# An antibody Fv against Mycena LYR motif-containing protein 2

This site on LYR motif-containing protein 2 from Mycena posed a problem of mixed chemistry. Its helices placed acidic and basic side chains among exposed aromatic and aliphatic ones, so an antibody had to cover nonpolar surface while accommodating the charges beside it.

Target sequence: MVLTLRHFILKQQVFNLYRYAIRNTRAIHDPLTRKETIMWIRAEFERNRHLTDLALIEDKLKMGRRELKQVLPTASSSSHSH

Starting Fv: VH: EVQLQESGPSLVKPSQTLSLTCSVTGDSMTFLQRSWIRKFPGNKLEYMGYILLGNYKFYHPSLKSRISITRDTSKNQHYLQLSSVTTEDTATYYCANRYLEYWGEGTLVTVSA VL: DIVLTQSPATLSVTPGDSVSLSCRASQSVSKYLHWYQQKSHESPRLLIKYGSILESGIPSRFSGSGSGTDFTLSINSVETEDFGMYFCQQSLELPYTFGGGTKLEIK

Predicted structure:
Amino acid sequence: MVLTLRHFILKQQVFNLYRYAIRNTRAIHDPLTRKETIMWIRAEFERNRHLTDLALIEDKLKMGRRELKQVLPTASSSSHSH
Amino acid sequence: EVQLQESGPSLVKPSQTLSLTCSVTGDSMTFLQRSWIRKFPGNKLEYMGYILLGNYKFYHPSLKSRISITRDTSKNQHYLQLSSVTTEDTATYYCANRYLEYWGEGTLVTVSA
Amino acid sequence: DIVLTQSPATLSVTPGDSVSLSCRASQSVSKYLHWYQQKSHESPRLLIKYGSILESGIPSRFSGSGSGTDFTLSINSVETEDFGMYFCQQSLELPYTFGGGTKLEIK
């Protein structure tokens, strides 16, 4: 029961991170770079889509958030128009 | 079906620059990330570095002063340059994706006078 | 750099034997340990990822176990096509590092 709820919560966090990442590519002005970044985000989530080990999923969420901060424009000081 | 193919000179003289090309055919996802690995005589493997999205790079610290990994998006090609080579750089060179799931066939580069 | 130590260096077996190959890390790599096979004149082939996940297309006689510092690749009933080199590789920290390899050879 607890494992089932945690599995559902982690799936929601993965989906939310994916949607956040795709939406933030709008801040990338160069069309080729934006397209490649979208393709890369999709490939990274697809590579991990079928993981069932919850601890590994949690680790990859942490690593994914860090990597997305490096690749996507930051919103901490300002948001760049597109 | 992604295929990776290394190409370049098989013989390089000491002090020159080793230059290799990794060409990719098939699905475009492997075009975004490229690792380079080399295998020395005696079966020792060394991870050399990667490039992601053209501007995010990692280089092995022992190679940092001599290595350059770049790409040409229009040609779907990635490049390895290793300067000031010695006979100790003789190895089979492989390109792969960043996570080492897909490897090229490898190319032997001999550094000899 | 994280050092991976593989043992034994060479393992001589008869087809049909079951074997285990060891990889020990100098510090914990969590589950970020992967196993590769390399046959003569071929490129490395990913067998096991994240300690125990079988890569698609790899026969089920291959399995992996371990976490942290001690990892094992097992081959249940070795077949003639399994002879060659086996490497472990860690992906927790850059630079990624490889073990020195275990040669699996026919007795």

Residues were numbered sequentially along each chain, without an antibody numbering scheme. All structures and binding effects were model predictions, and experiments might show something different.

In the starting model, which served as the first lead, heavy-chain CDR-H1 and CDR-H2 gathered around target W40. CDR-H3 met target E44, R47 and E67, and the light chain covered the target from D53 to M63.

## The charged centre and its flanks

Step 1 made the heavy-chain swap R98L, replacing a CDR-H3 arginine that formed a salt bridge with target E67. Predicted affinity fell sharply, and the starting design was kept. The variant could not be placed reliably on the target, but leucine probably left an acidic region without its counter-charge.

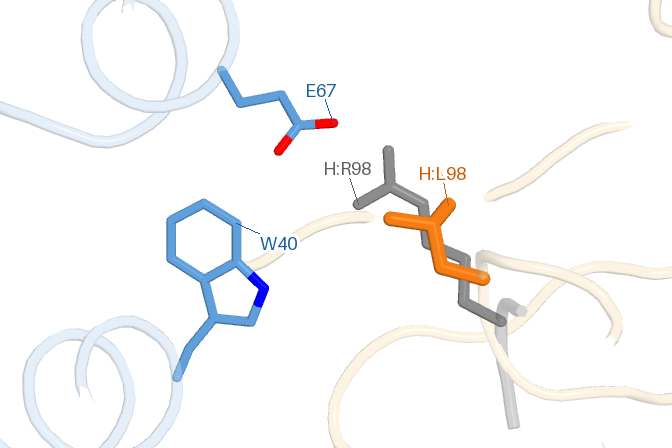
Heavy-chain R98L is shown with the old side chain in gray, the new one in orange, and target W40 and E67 in blue. In every panel, a dashed line is a polar contact in that particular model; only those that persist from model to model count as bonds in the text.

Step 2 combined heavy-chain Q33W with light-chain Y32I. The glutamine had grazed target W40 and E44, while the tyrosine had rested against target L56, D59 and M63. The pair was predicted to bind more tightly and became the current lead. The tryptophan only brushed target W40 and E67, and the isoleucine lay against D59 and M63. Heavy-chain R98 gained a salt bridge to target E44, which may have outweighed a new approach of light-chain K49 to the like-charged target R47. Neither swap could be credited alone.

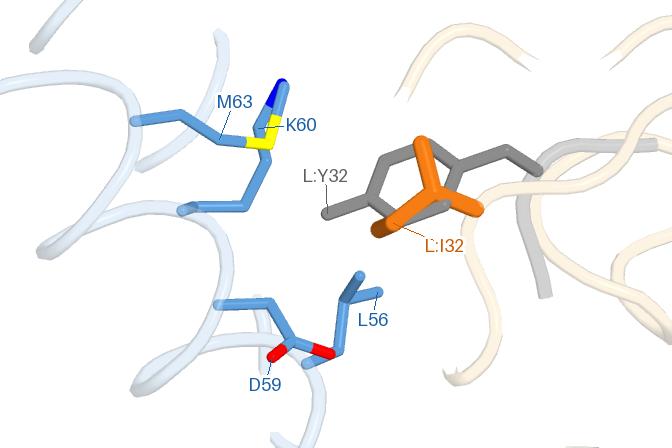
Light-chain Y32I is shown with target L56, D59, K60 and M63.

In step 3, heavy-chain Y99W replaced a tyrosine that hydrogen-bonded to target E44 and packed against E44 and R47. The variant scored below the current lead and was dropped. Tryptophan kept the packing but lost the hydrogen bond, suggesting that a larger ring did not make up for a missing polar contact.

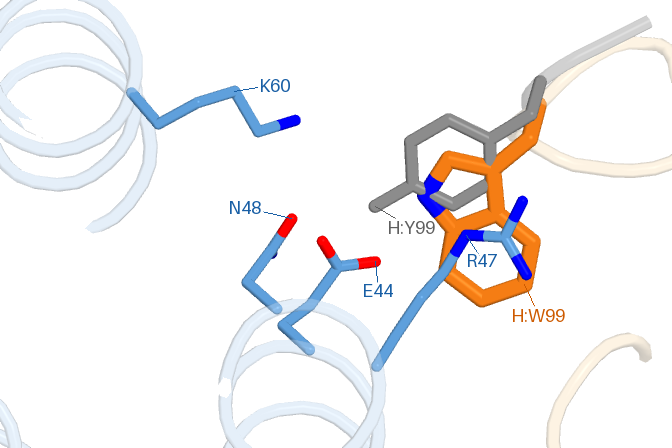
Heavy-chain Y99W is shown with target E44, R47, N48 and K60.

Step 4 paired heavy-chain Y56L with light-chain I32E. The tyrosine had touched target Q70 and V71 and hydrogen-bonded to the V71 backbone, and the isoleucine had touched target D59 and M63. The result was a predicted loss, and neither swap was kept. Leucine retained only the packing. Glutamate traded its packing for a salt bridge to target K60, and a backbone hydrogen bond between light-chain L92 and target R66 disappeared. The new ion pair apparently did not repay these losses.

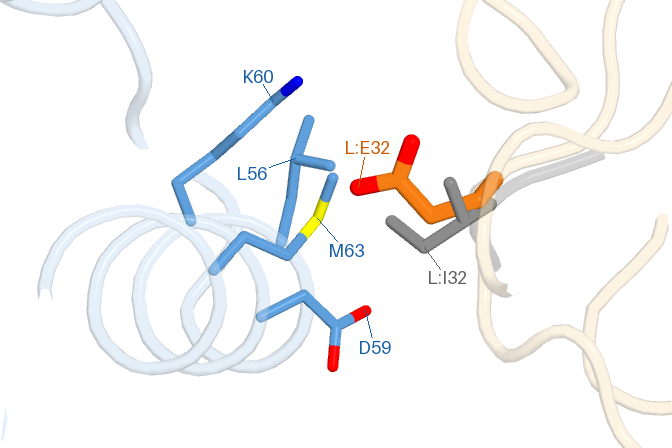
Light-chain I32E is shown with target L56, D59, K60 and M63.

Step 5 introduced heavy-chain Y99R and light-chain Y50R. The first tyrosine had engaged target E44 and R47, while the second had covered target L56 and K60 and hydrogen-bonded to K60. The variant was predicted to bind far more weakly and was discarded. No dependable model of the complex emerged, although repulsion from target R47 and K60 and the loss of aromatic packing were plausible causes.

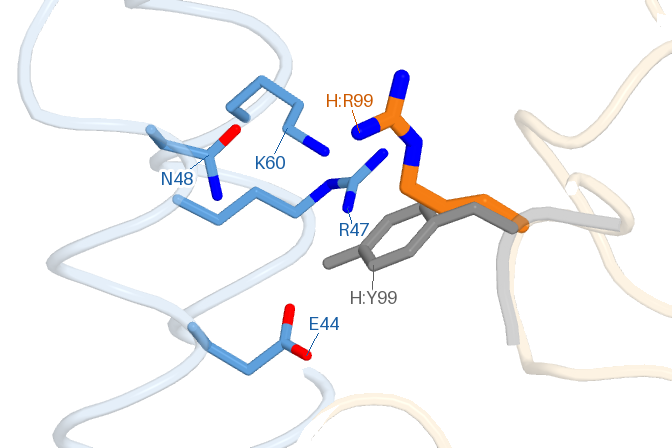
Heavy-chain Y99R is overlaid on the earlier design's pose, with target E44, R47, N48 and K60.

## CDR-H2, CDR-H3 and the helix bearing target W40

Step 6 made heavy-chain L53V/Y99W. The leucine had sat against target E36, T37 and W40, and the tyrosine still contacted target E44 and R47. Predicted affinity rose, and this design became the current lead. The pose shifted: valine also reached target V71, and the new tryptophan hydrogen-bonded to E44. Heavy-chain W33 gained packing against target E36 and M39 and a hydrogen bond to E36, while heavy-chain L32 left target M39 and W40. Since Y99W alone had been a predicted loss, the smaller valine probably allowed a pose that suited the indole.

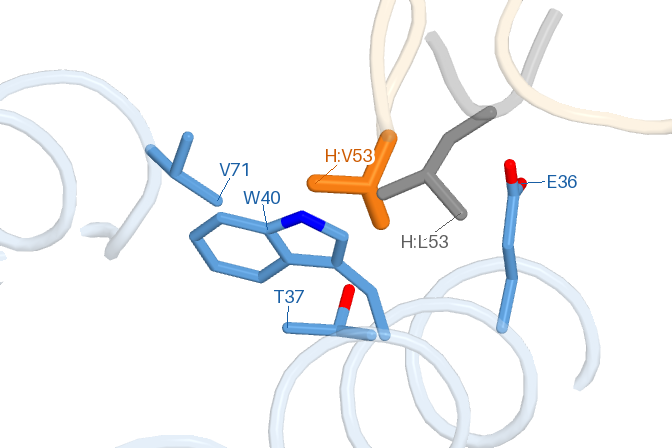
Heavy-chain L53V is shown with target E36, T37, W40 and V71.

In step 7, heavy-chain R98A truncated the arginine that bridged target E44 and E67. The swap was predicted to be deleterious, so arginine stayed. Alanine made no lasting contact, and heavy-chain L52 parted from target E67. As in step 1, these glutamates appeared to favor a positive partner.

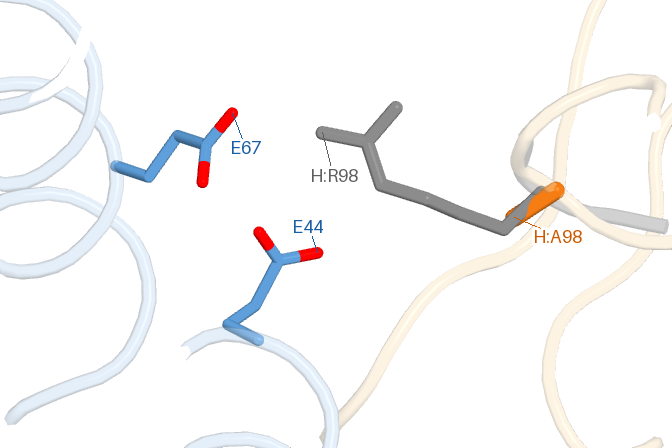
Heavy-chain R98A is shown with target E44 and E67.

Step 8 tested heavy-chain V53S/R98K, changing the same arginine and the valine that touched target E36, T37, W40 and V71. Predicted affinity was essentially unchanged, and the current lead stood. Serine hydrogen-bonded to the side chain and backbone of target T37, and lysine bridged only E67. Polar contacts may have offset the lost packing, while lysine preserved the charge.

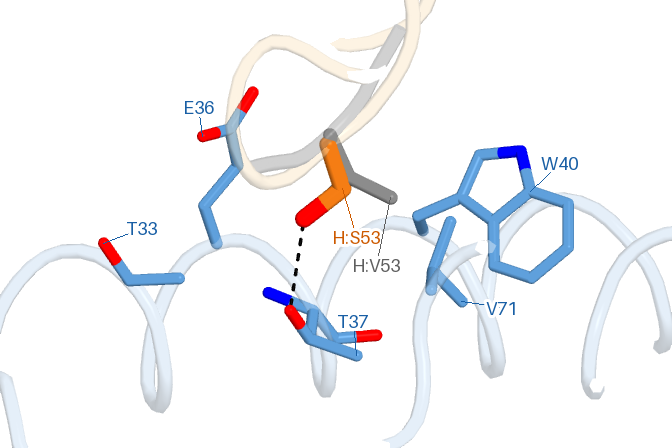
Heavy-chain V53S is shown with target T33, E36, T37, W40 and V71.

Step 9 restored two starting residues through heavy-chain W99Y and light-chain I32Y. The tryptophan had engaged target E44 and R47, and the isoleucine now lay against target L56 and M63. A large predicted loss followed, and both swaps were rejected. Heavy-chain Y99 kept the tryptophan's contacts, while light-chain Y32 met target D59, M63 and the K60 backbone, so the local contacts explained little. Elsewhere, heavy-chain W33 lost its bond to target E36 and its packing against M39, suggesting a poorer overall fit.

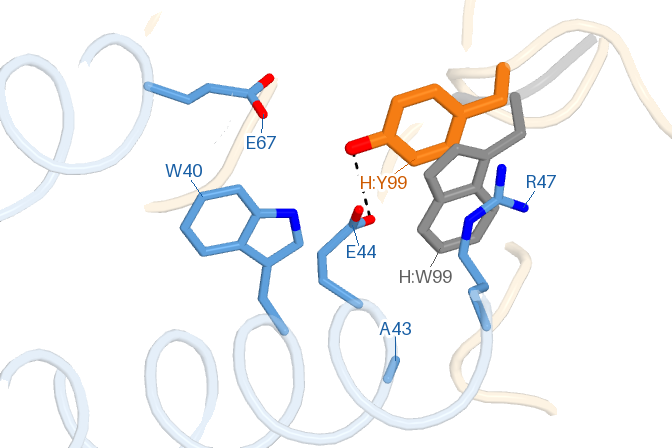
Heavy-chain W99Y is shown with target W40, A43, E44, R47 and E67.

Step 10 made heavy-chain L32I/Y56Q. The leucine had touched target E36, and the tyrosine had packed against and hydrogen-bonded to target Q70. The pair was predicted to be neutral and was not carried forward. Both new residues kept their packing partners, and the lost bond to Q70 seemed dispensable in this setting.

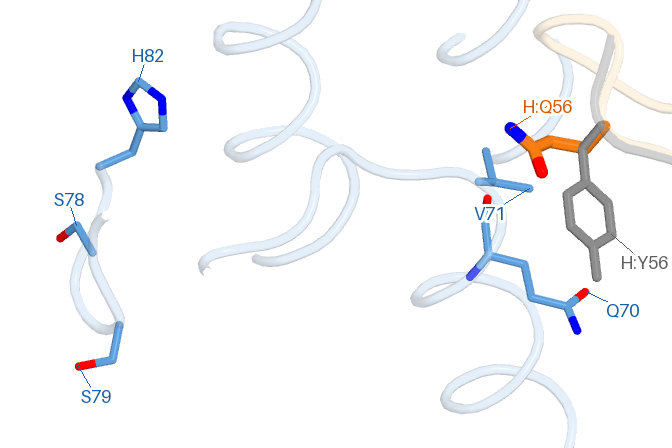
Heavy-chain Y56Q is shown with target Q70, V71, S78, S79 and H82.

## CDR-H1 and the light-chain loops

Step 11 joined heavy-chain W33Y to light-chain L92F. The tryptophan had hydrogen-bonded to target E36 and lain against E36, M39 and W40, whereas the leucine had only skimmed target M63. The variant scored about level with the current lead, which was retained. Tyrosine preserved all but the M39 contact, and phenylalanine made only glancing contacts. Either hydrogen-bonding ring therefore seemed adequate at heavy-chain position 33.

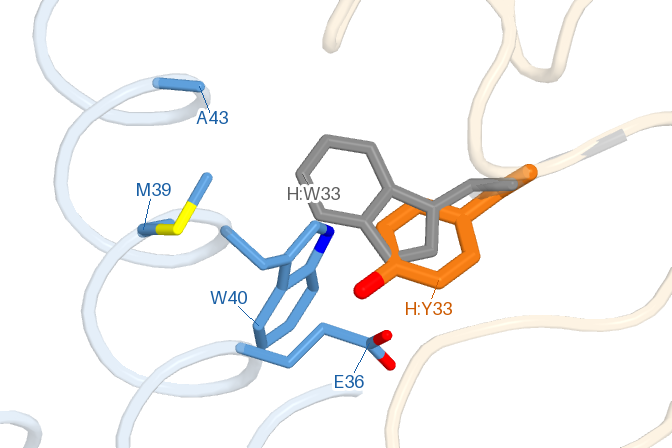
Heavy-chain W33Y is shown with target E36, M39, W40 and A43.

Step 12 made light-chain Y50Q/S91M. The tyrosine had covered target L56 and K60 and hydrogen-bonded to K60, and the serine had scarcely reached target M63. Predicted affinity fell, and the pair was set aside. Glutamine touched only L56, and methionine remained marginal. Losing the K60 contacts was the likeliest cost, despite new contacts from light-chain L92 to target M63 and R66.

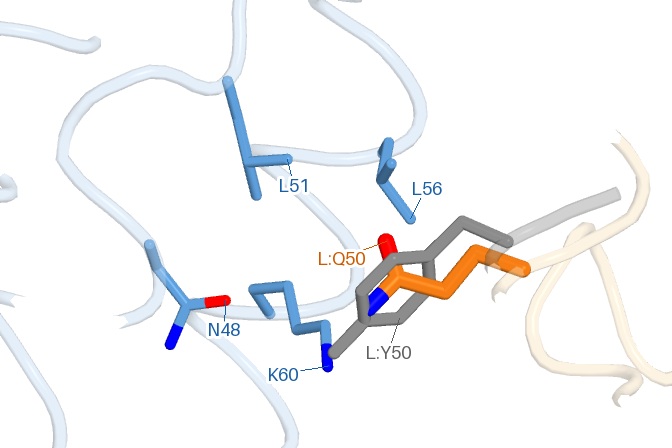
Light-chain Y50Q is shown with target N48, L51, L56 and K60.

In step 13, light-chain Y50F removed only the hydroxyl that bonded to target K60. This design was predicted to bind more weakly, so tyrosine remained. The ring still lay against target L56 and K60, which pointed to the hydrogen bond itself as the useful feature.

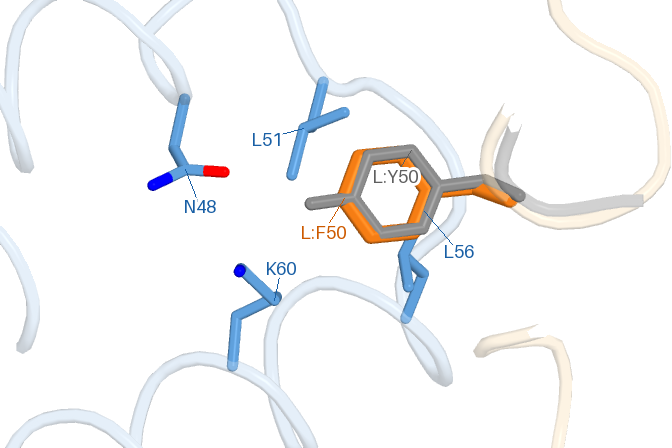
Light-chain Y50F is shown with target N48, L51, L56 and K60.

Step 14, light-chain S30D, replaced a CDR-L1 serine that hydrogen-bonded to target D59. It scored far below the current lead and was dropped. Aspartate still touched D59 but made no hydrogen bond, and the adjacent carboxylates probably repelled each other.

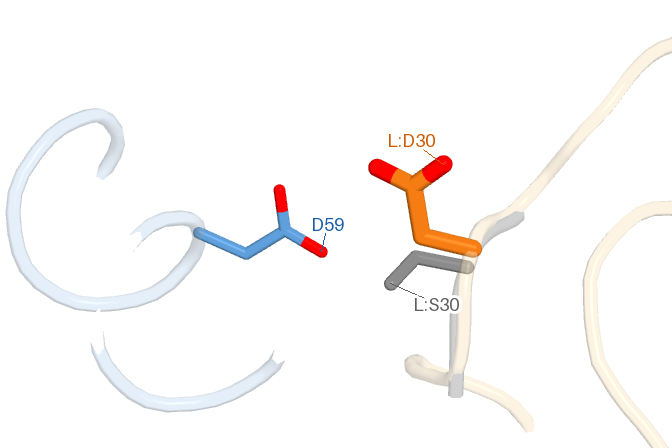
Light-chain S30D is shown with target D59.

## From CDR-H3 to the CDR-H2 rim

Step 15 made heavy-chain R98K/W99F. The arginine had bridged target E44 and E67, and the tryptophan had hydrogen-bonded to E44 while packing against E44 and R47. The pair was predicted to be deleterious and was not kept. Lysine maintained the salt bridges, and phenylalanine kept the packing without the hydrogen bond. Because lysine had been tolerated in step 8, albeit with another swap, the missing donor was the more likely cause.

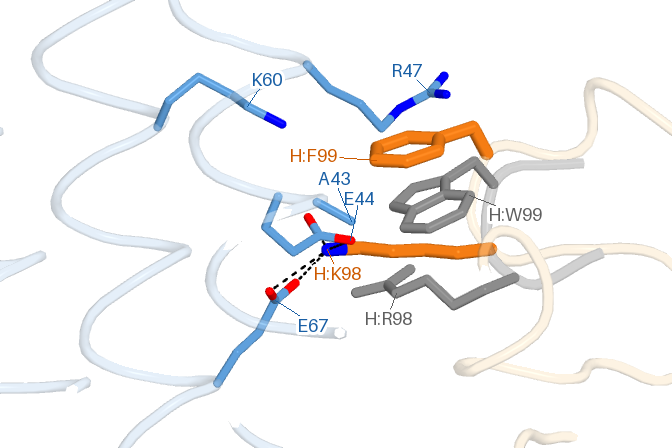
Heavy-chain R98K/W99F is shown with target A43, E44, R47, K60 and E67.

Step 16 combined heavy-chain V53H with light-chain L92F. The valine had nestled among target E36, T37, W40 and V71, and the leucine had grazed target M63. The outcome was a predicted loss, leaving the current lead in place. Histidine touched target T33 and hydrogen-bonded to T37 but left E36, W40 and V71, and heavy-chain Y56 lost its bond to target Q70. Phenylalanine stayed peripheral, as in step 11, so a poor fit of the bulkier histidine seemed the better explanation.

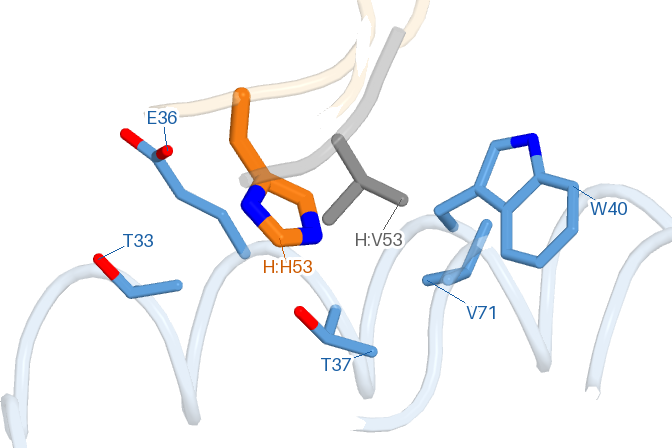
Heavy-chain V53H is shown with target T33, E36, T37, W40 and V71.

In step 17, heavy-chain G54R replaced a CDR-H2 glycine that lay just within reach of target T33 and E36. The swap was predicted to be beneficial and was adopted. Arginine stretched across target I28, T33, V71 and P73 and hydrogen-bonded to the V71 backbone. It formed no salt bridge, so its length and donor groups probably mattered more than its charge.

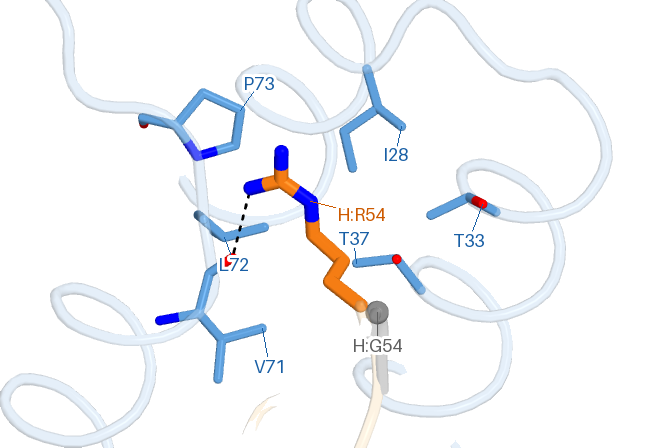
Heavy-chain G54R is shown with target I28, T33, T37, V71, L72 and P73.

## The whole interface

The best design came from step 17 and carried heavy-chain Q33W/L53V/G54R/Y99W with light-chain Y32I. It was predicted to bind far more tightly than the starting Fv, although its interface was modelled with only moderate confidence.

Final Fv: VH: EVQLQESGPSLVKPSQTLSLTCSVTGDSMTFLWRSWIRKFPGNKLEYMGYILVRNYKFYHPSLKSRISITRDTSKNQHYLQLSSVTTEDTATYYCANRWLEYWGEGTLVTVSA VL: DIVLTQSPATLSVTPGDSVSLSCRASQSVSKILHWYQQKSHESPRLLIKYGSILESGIPSRFSGSGSGTDFTLSINSVETEDFGMYFCQQSLELPYTFGGGTKLEIK

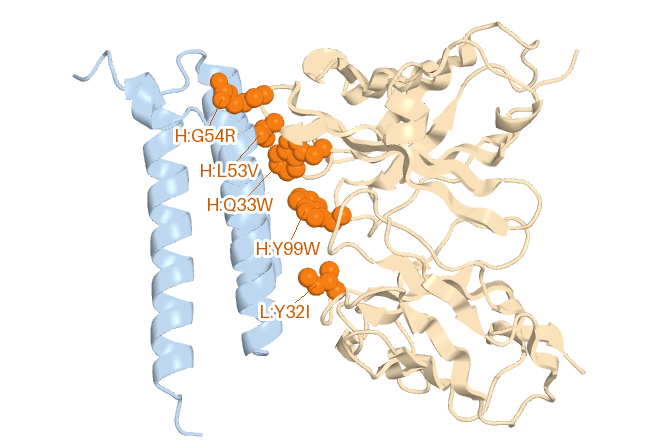
The final complex is shown with the target in pale blue, the binder in pale orange, and side chains changed from the start as orange spheres.

At the centre of the site, the predictions favored a positive side chain at heavy-chain 98, facing target E67, and an aromatic residue at heavy-chain 99 able to hydrogen-bond to target E44. Tryptophan suited that position only once heavy-chain 53 was smaller than leucine. Around target E36 and W40, they favored valine at heavy-chain 53, with serine tolerated in one pairing, and a hydrogen-bonding ring at heavy-chain 33. Arginine at heavy-chain 54 extended the interface toward target I28 and P73.

On the light chain, the predictions favored hydroxyl groups: serine at 30 for target D59 and tyrosine at 50 for target K60. Isoleucine at light-chain 32 appeared to suit target L56 and M63, though it was never tested alone. Salt bridges from heavy-chain R71 and E101 and light-chain K31 to target E36, R47 and D53, respectively, were present in the starting and final models but were not probed.

The predictions argued against placing an acid beside target D59, removing the charge at heavy-chain 98, introducing arginines together beside target R47 and K60, or using rings that kept the packing but gave up the hydrogen bonds to target E44 or K60.